The target was a bacterial arsenate reductase, an enzyme that reduces arsenate to arsenite. The binding site spanned a strand, the helices flanking it and nearby loops.

Target sequence: MQKITIYHNPQCSKSRKTLEILQNKGLDPVIIEYLKTPLNMEQLNALRSHFALEDFVRTNEPIFQELGLSLDNEAQVLQAMLKEPRLMQRPIVTLKDKAIIGRPPENVLALIVE

Starting binder, a 124-residue nanobody: QVQLVESGGGLVQAGGSLKVSCAASGRTFRFGTMAWFRQAPGKEREFVSGIRSNGYTSYADSVKGRFTISRDNTKNTVSLQMDSLKPEDTAVYYCAAVLYSIRGVSGPESWKYWGQGTQVTVSS

Modelled complex:
Amino acid sequence: MQKITIYHNPQCSKSRKTLEILQNKGLDPVIIEYLKTPLNMEQLNALRSHFALEDFVRTNEPIFQELGLSLDNEAQVLQAMLKEPRLMQRPIVTLKDKAIIGRPPENVLALIVE
Amino acid sequence: QVQLVESGGGLVQAGGSLKVSCAASGRTFRFGTMAWFRQAPGKEREFVSGIRSNGYTSYADSVKGRFTISRDNTKNTVSLQMDSLKPEDTAVYYCAAVLYSIRGVSGPESWKYWGQGTQVTVSS
């Protein structure tokens, strides 16, 4: 089985539940705690390319409004996300060229069960 | 259970236009990838067009510039507008989907969910 990767926030219940699903399936996922080890722009663009911007960004975060961000300006949002990784939606699960957002966590089954 | 149902097929004269639609039910494909395939009598099922969750579209060379794919995530639908139709476009058109984002895969074996198809017939 090719390595599955989860972009994980341990403080997020849906992120924890998604990881639990992966582990209960006997998978050994690569866990990236993106709040501790921030992603660079190349990594952000790779993940962003999988989803619509409104699905990739957490617009309900207070910092989104505090910085005056708008989904109309993708470049500004992604630049802000470099400095404020909590703006990124989680969890994101990838397998090779496939990706899904674990909201609800059971979405991840589409990548592994088929 | 995901179910895909195509509609909008029919008979049209060469040079005409037709729109086919696909409604998905059971689960949203908001983060998923949708495609149209077609199969003419005696031929293998072939890729026509695809649309990713980020809105990026792709087309087979034979339909580029004539066909336009679109999706509506609120209605969980994907549509294919077919203009400047030719007799060689005659086929059963199938909607296909996976529930995850995927890039660069176009063969029929890569798709999990399929509709039953809708017939498009283009008369000369």

Numbering is sequential along each chain and follows no antibody scheme. Nothing here was measured; all structures and outcomes were computed. Each mutant was made from, and compared with, the best design so far, called the reference.

Arg27His+Ser101Asp changed CDR1 and CDR3. Arg27 had grazed target Glu106 and Asn107, while Ser101 had hydrogen-bonded to target His50 and Ala99. The pair was predicted to be a setback. His27 had no steady partner, and Asp101 only rested against target His50. The lost hydrogen bonds were a plausible cause, though neither mutation was tested alone.

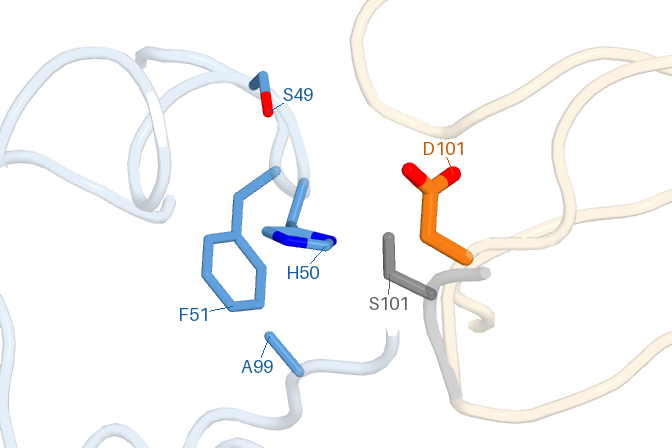
Ser101Asp, with the old side chain in gray, the new in orange, and target Ser49, His50, Phe51 and Ala99 in blue. Throughout, dashed lines are the polar contacts of just the one model drawn; the text goes by what most predictions agree on, which may be fewer bonds.

Ser53Ala replaced a CDR2 serine that had hydrogen-bonded to the backbone of target His50. The modelled interaction gained strength, and the mutant became the reference. Ala53 lay lightly against target His50, Phe51 and Ala52. The contacts did not explain the gain, although a methyl group generally costs less to remove from water than a hydroxyl.

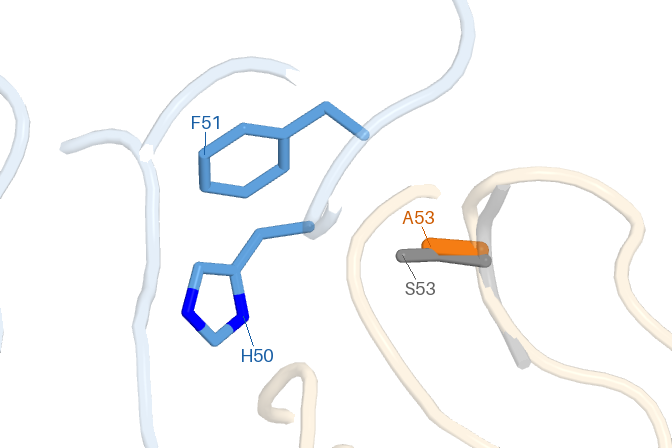
Ser53Ala beside target His50 and Phe51.

In Phe31Tyr+Thr33Val, the old ring had packed against target Phe51, Asp55, Ile100 and Ile101, and Thr33 had no steady contact. The mutant was predicted to perform on par with the reference and was not kept. Tyr31 met the same partners, suggesting room for its hydroxyl, and Val33 stayed uninvolved. Binder Arg30 added a salt bridge to target Glu54.

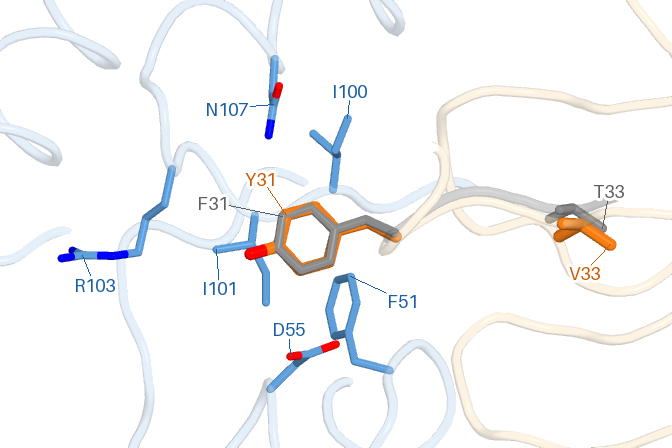
Phe31Tyr+Thr33Val with target Phe51, Asp55, Ile100 and Ile101.

Arg27Glu+Phe31Trp reversed a charge near target Glu106 and Asn107 and enlarged the ring on the target's Phe51 patch. In the model, this strongly disfavored binding. Trp31 kept the ring's partners, but Glu27 had none, and binder Arg30 and Leu99 lost their packing on target Asp55 and Ala110, respectively. The indole may have displaced its neighbors, or the acidic surface nearby may have repelled the glutamate.

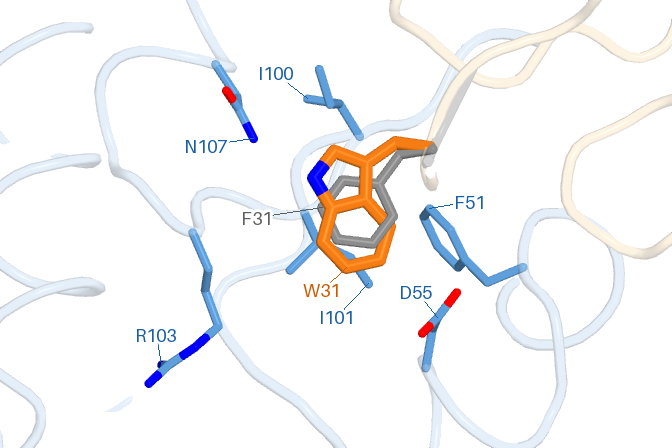
Phe31Trp with target Phe51, Asp55, Ile100 and Ile101.

Arg30His+Arg103Lys replaced two binder arginines, the first salt-bridged to target Asp55, the second hydrogen-bonded to target Ser49 and lying against His50. The binder came out far less sticky in the prediction. His30 hydrogen-bonded to target Asp55, Lys103 only skimmed the surface, and binder Phe31 lost much of its packing. The salt bridge may have helped hold CDR1 in place.

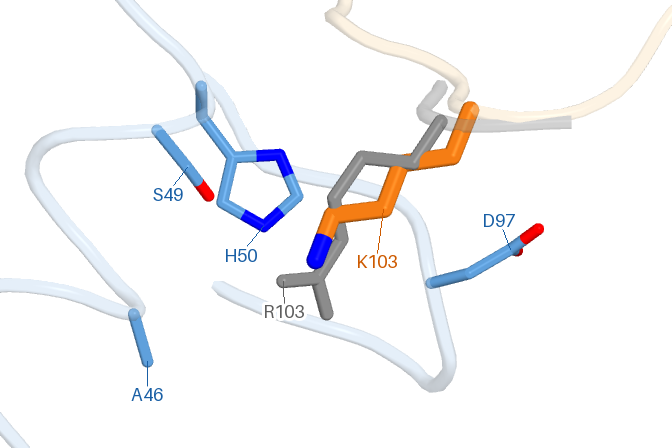
Arg103Lys near target Ala46, Ser49, His50 and Asp97.

Ser101Ile+Arg103Tyr altered the serine bonded to target His50 and Ala99 and the arginine bonded to target Ser49. This was likely a large setback. The mutant could not be placed reliably, so its contacts were unknown. A branched side chain may not have fitted where the serine had brought the two backbones together.

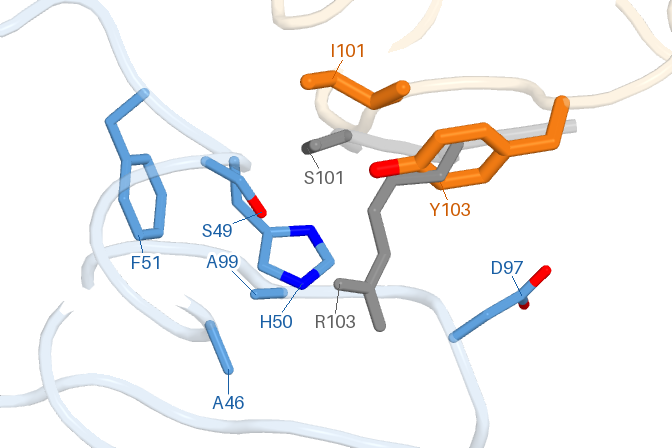
Ser101Ile+Arg103Tyr with target Ser49, His50, Asp97 and Ala99.

Arg52Leu+Gly104Thr involved little direct contact: Arg52 had no steady partner, and Gly104 had brushed target Asp97. The computed interaction strengthened, and both mutations were carried forward. The new residues touched no more than the old, and binder Phe31, Leu99 and Ile102 even lost some packing. The contacts left this gain unexplained.

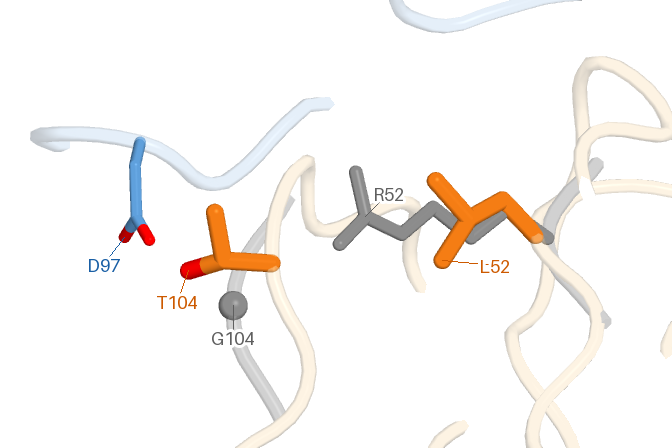
Arg52Leu+Gly104Thr with target Asp97.

Asn54Ile+Leu99Tyr changed an asparagine that had hydrogen-bonded to the backbone of target Ser49 and leaned on Phe51, and a leucine grazing target Ile100 and Ala110. The mutant was predicted to perform far worse than the reference. No trustworthy pose emerged. Isoleucine's inability to form side-chain hydrogen bonds offered one explanation, and tyrosine's bulk another.

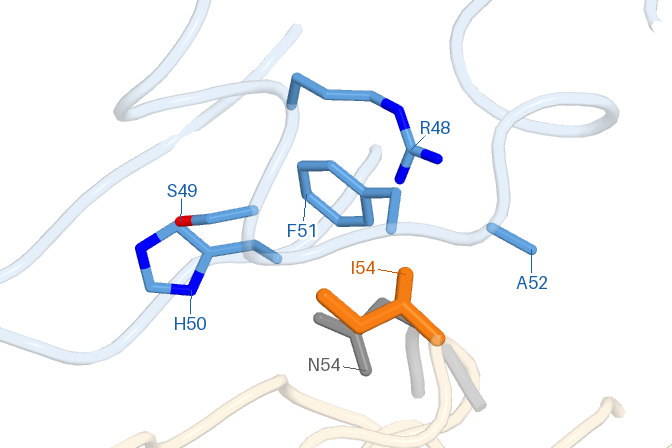
Asn54Ile beside target Arg48, Ser49, His50 and Phe51.

Phe31Trp+Arg103Lys replaced the ring on target Phe51, Asp55 and Ile101 and the arginine now bonded to target His50. The pair was expected to disfavor binding. Trp31 hydrogen-bonded to the backbone of the target's Arg103 but left Phe51, while binder Lys103 bonded to target Ser49. The new bonds apparently did not make up for the lost aromatic packing.

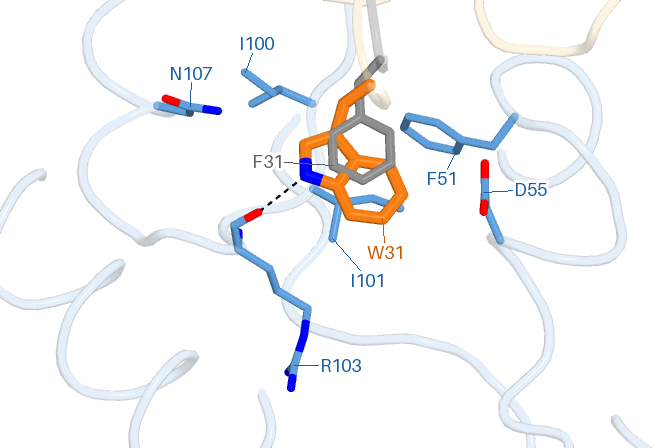
Phe31Trp with target Phe51, Asp55, Ile101 and Arg103.

Phe31Tyr+Thr33Val was tried again on the current reference, where Phe31 touched target Phe51, Asp55 and Ile101 and Thr33 had no steady partner. It rendered the modelled binder stickier and was adopted. Tyr31 recovered the contact with target Ile100, binder Ile102 returned to target Lys98, and Val33 stayed off the target. The pair may have helped this time because it restored packing that the earlier reference had still possessed.

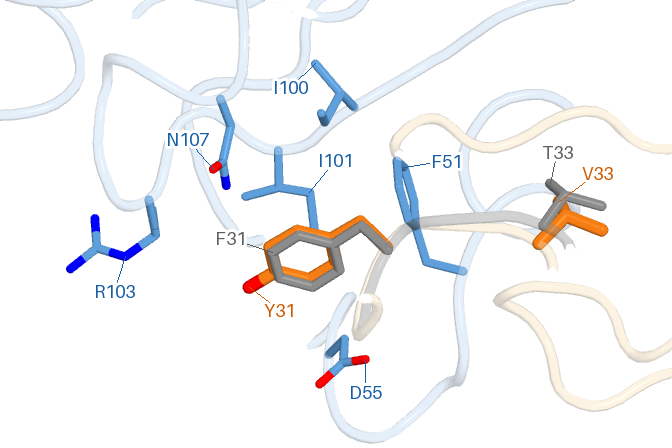
Phe31Tyr+Thr33Val with target Phe51, Asp55, Ile100 and Ile101.

Asn54His+Tyr100Trp changed the asparagine bonded to the backbone of target Ser49 and the tyrosine lying on target Lys98, Ala110 and Leu111. A large setback was predicted. His54 hydrogen-bonded to target Arg48 instead, Trp100 kept the same partners, and binder Tyr113 lost its hydrogen bond to target Glu114. The two lost bonds may have mattered, and the larger ring found nothing new.

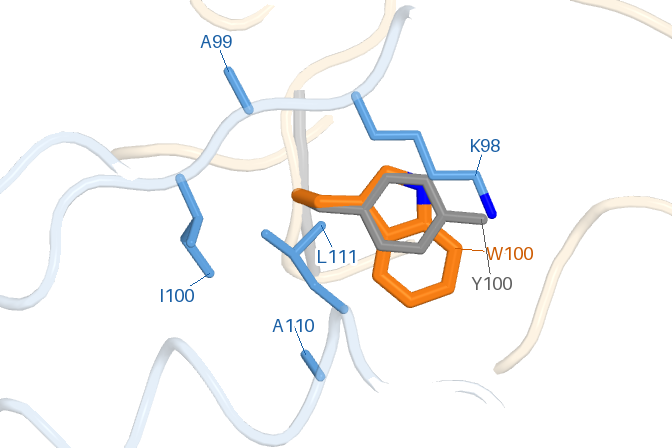
Tyr100Trp against target Lys98, Ala110 and Leu111.

Gly107Ser added a side chain at a CDR3 position with no steady target contact. The computed interaction lost strength against the reference. Ser107 also stayed off the target, but binder Ala53 lost a backbone hydrogen bond to target Ala52, and binder Tyr113 its bond to target Glu114. New contacts from binder Ser101 and Arg103 did not compensate. Glycine may have allowed a loop shape that serine disturbed.

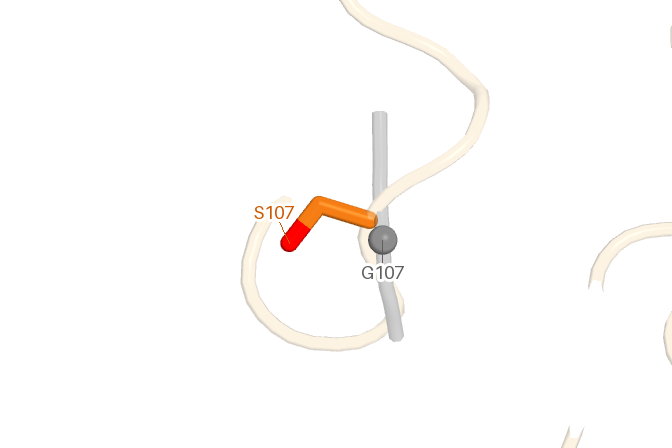
Gly107Ser, with the old binder laid onto the new pose and no target residue close enough to draw.

Tyr31Met+Ser101Asp replaced the ring on the target's Phe51 patch and the serine bonded to target His50 and Ala99. In the calculation, this heavily disfavored binding. No dependable pose was found. Since every mutant altering Ser101 had fared poorly, the aspartate was the likelier cause, though methionine could have contributed.

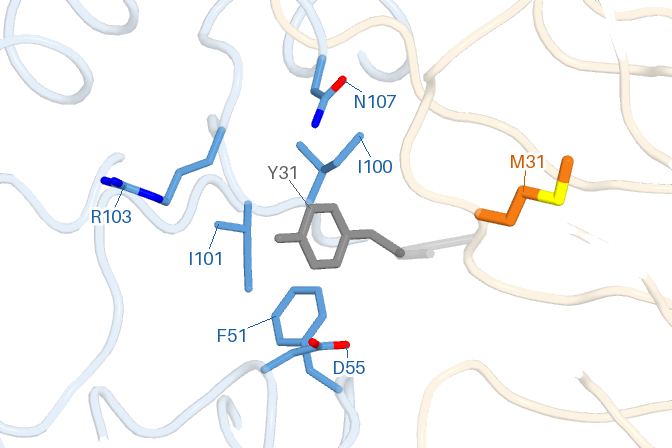
Tyr31Met laid onto the earlier design's pose, with target Phe51, Asp55, Ile100 and Ile101.

Thr57Ala+Gly107Ser changed two residues without steady target partners. It left the binder less sticky in the model. Neither new residue engaged the target. Binder Arg103 and Thr104 gained backbone hydrogen bonds to target Asp97, but binder Tyr113 again lost its bond to target Glu114. Gly107Ser had been unfavorable alone and could have accounted for the result.

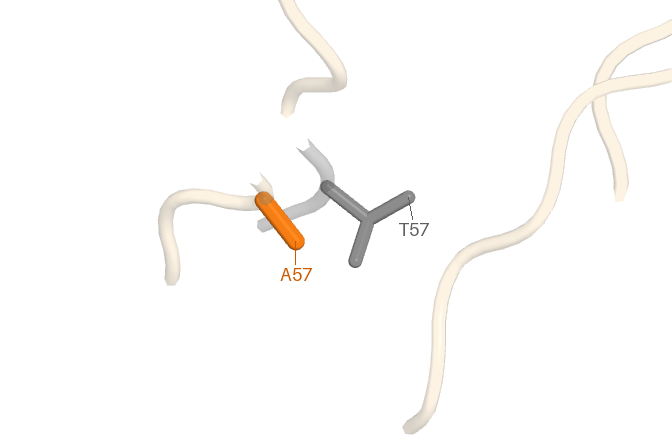
Thr57Ala, with no target residue close enough to draw.

Tyr31Gln+Leu99Phe exchanged the ring on target Phe51, Asp55, Ile100 and Ile101 and a leucine resting on target Ala110. It was likely a wash, and the reference stood. Gln31 packed against target Ile101 and hydrogen-bonded to its backbone. Phe99 made only glancing contact, while binder Arg27 settled on target Ala110. These new contacts may have offset the missing ring.

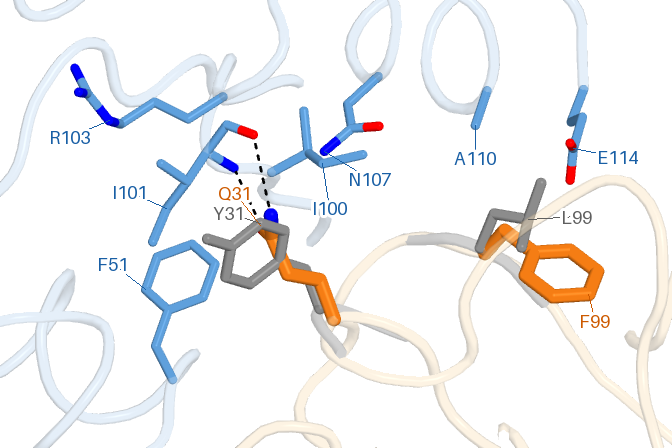
Tyr31Gln+Leu99Phe with target Phe51, Ile100, Ile101, Ala110 and Glu114.

Asn54Thr+Ser101Ile put branched side chains in place of residues that had hydrogen-bonded to target Ser49, His50 and Ala99. The predicted interaction weakened greatly. The complex was too uncertain to yield contacts. Disturbing the polar anchors of CDR2 and CDR3 together was a plausible reason.

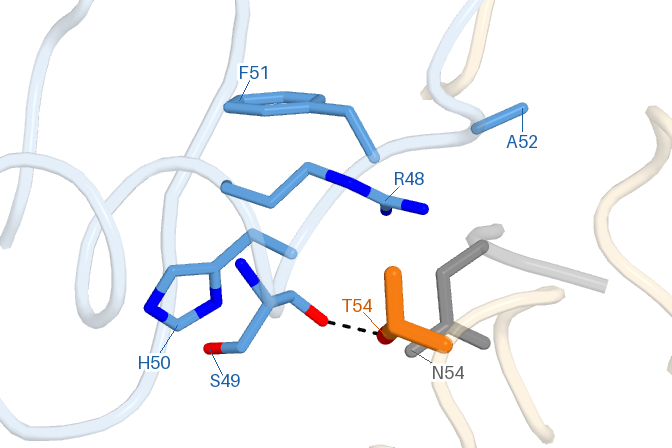
Asn54Thr beside target Arg48, Ser49, His50 and Phe51.

Ala53Trp+Tyr100Asn enlarged the residue whose backbone bonded to target Ala52 and shrank the one covering target Lys98, Ala110 and Leu111. The mutant was expected to perform far worse than the reference. Its placement was unreliable. Tryptophan may have crowded the close backbone approach, and asparagine probably could not cover the tyrosine's largely nonpolar patch.

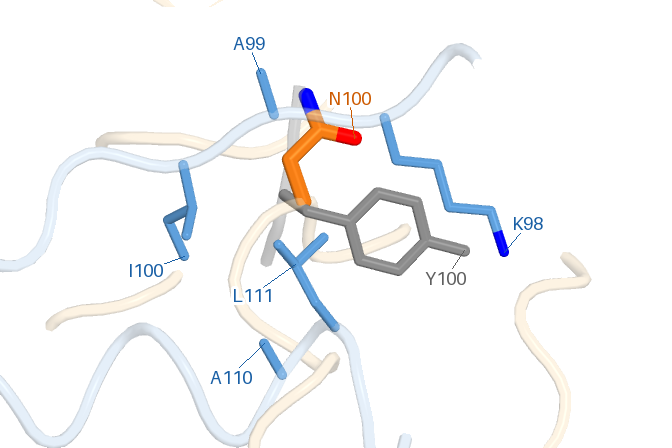
Tyr100Asn laid onto the earlier design's pose, with target Lys98, Ala110 and Leu111.

In Ile102Leu+Trp111Tyr, the isoleucine had leaned on target Lys98 and the tryptophan had no steady contact. The pair had a neutral influence on predicted binding and was not kept. Leu102 only brushed the target, Tyr111 stayed clear, and binder Tyr113 lost its bond to target Glu114. New hydrogen bonds from binder Arg103 to target Ala46 and His50 may have balanced the losses.

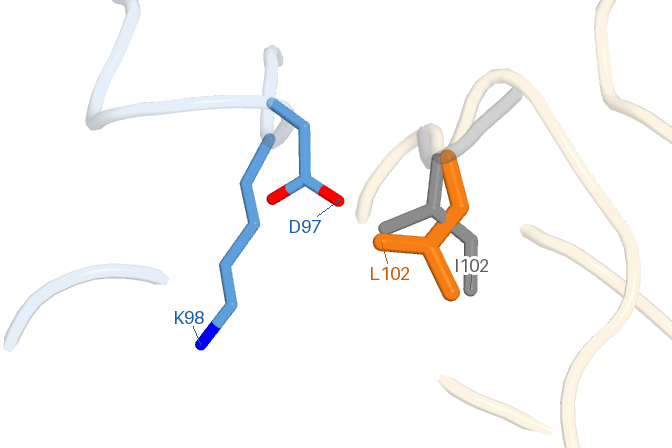
Ile102Leu beside target Asp97 and Lys98.

Leu52Arg+Ala53Gly restored arginine at a position without steady contact and trimmed the alanine whose backbone bonded to target Ala52. The binder was computed to be less sticky. Arg52 found no partner, and Gly53 lost the hydrogen bond. Glycine may have loosened CDR2, though its effect could not be separated from the reversion.

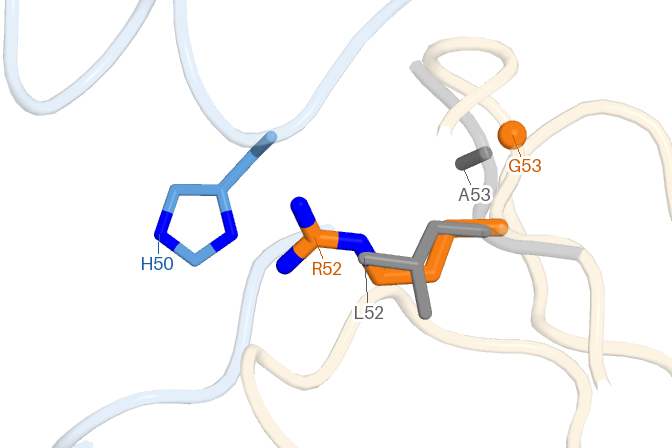
Leu52Arg+Ala53Gly near target His50.

The best design carried Phe31Tyr+Thr33Val+Arg52Leu+Ser53Ala+Gly104Thr. It was predicted to bind far better than the start, with a confidently modelled interface.

Final sequence: QVQLVESGGGLVQAGGSLKVSCAASGRTFRYGVMAWFRQAPGKEREFVSGILANGYTSYADSVKGRFTISRDNTKNTVSLQMDSLKPEDTAVYYCAAVLYSIRTVSGPESWKYWGQGTQVTVSS

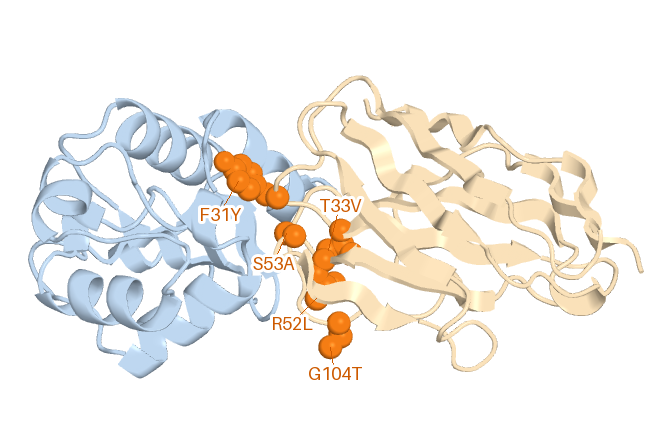
The whole final complex, with the target in pale blue, the binder in pale orange and side chains that differ from the start as orange spheres.

Overall, the predictions favored a binder with a compact hydrogen-bonding center: serine at 101 for target His50 and Ala99, asparagine at 54 for the backbone of target Ser49, and alanine at 53 beside target Ala52. Around it they favored tyrosine at binder position 31, on target Phe51, Asp55, Ile100 and Ile101, and at binder position 100, on target Lys98, Ala110 and Leu111. Glutamine at 31 was also tolerated alongside Leu99Phe. The target's acids were met by basic or polar side chains, Asp55 by binder Arg30 and Glu114 by binder Arg27 and Tyr113, while binder Arg103 lay on target Ser49 and His50. Binder Val33, Leu52 and Thr104 arrived in favorable pairs with no clear contact role.

The predictions argued against giving binder Gly107 a serine side chain, even though it lay off the target. Less directly, because the mutations came in pairs, they argued against tryptophan at binder positions 31, 53 or 100, glycine at 53, asparagine at 100, and replacing the binder's Ser101, Asn54 or interface arginines.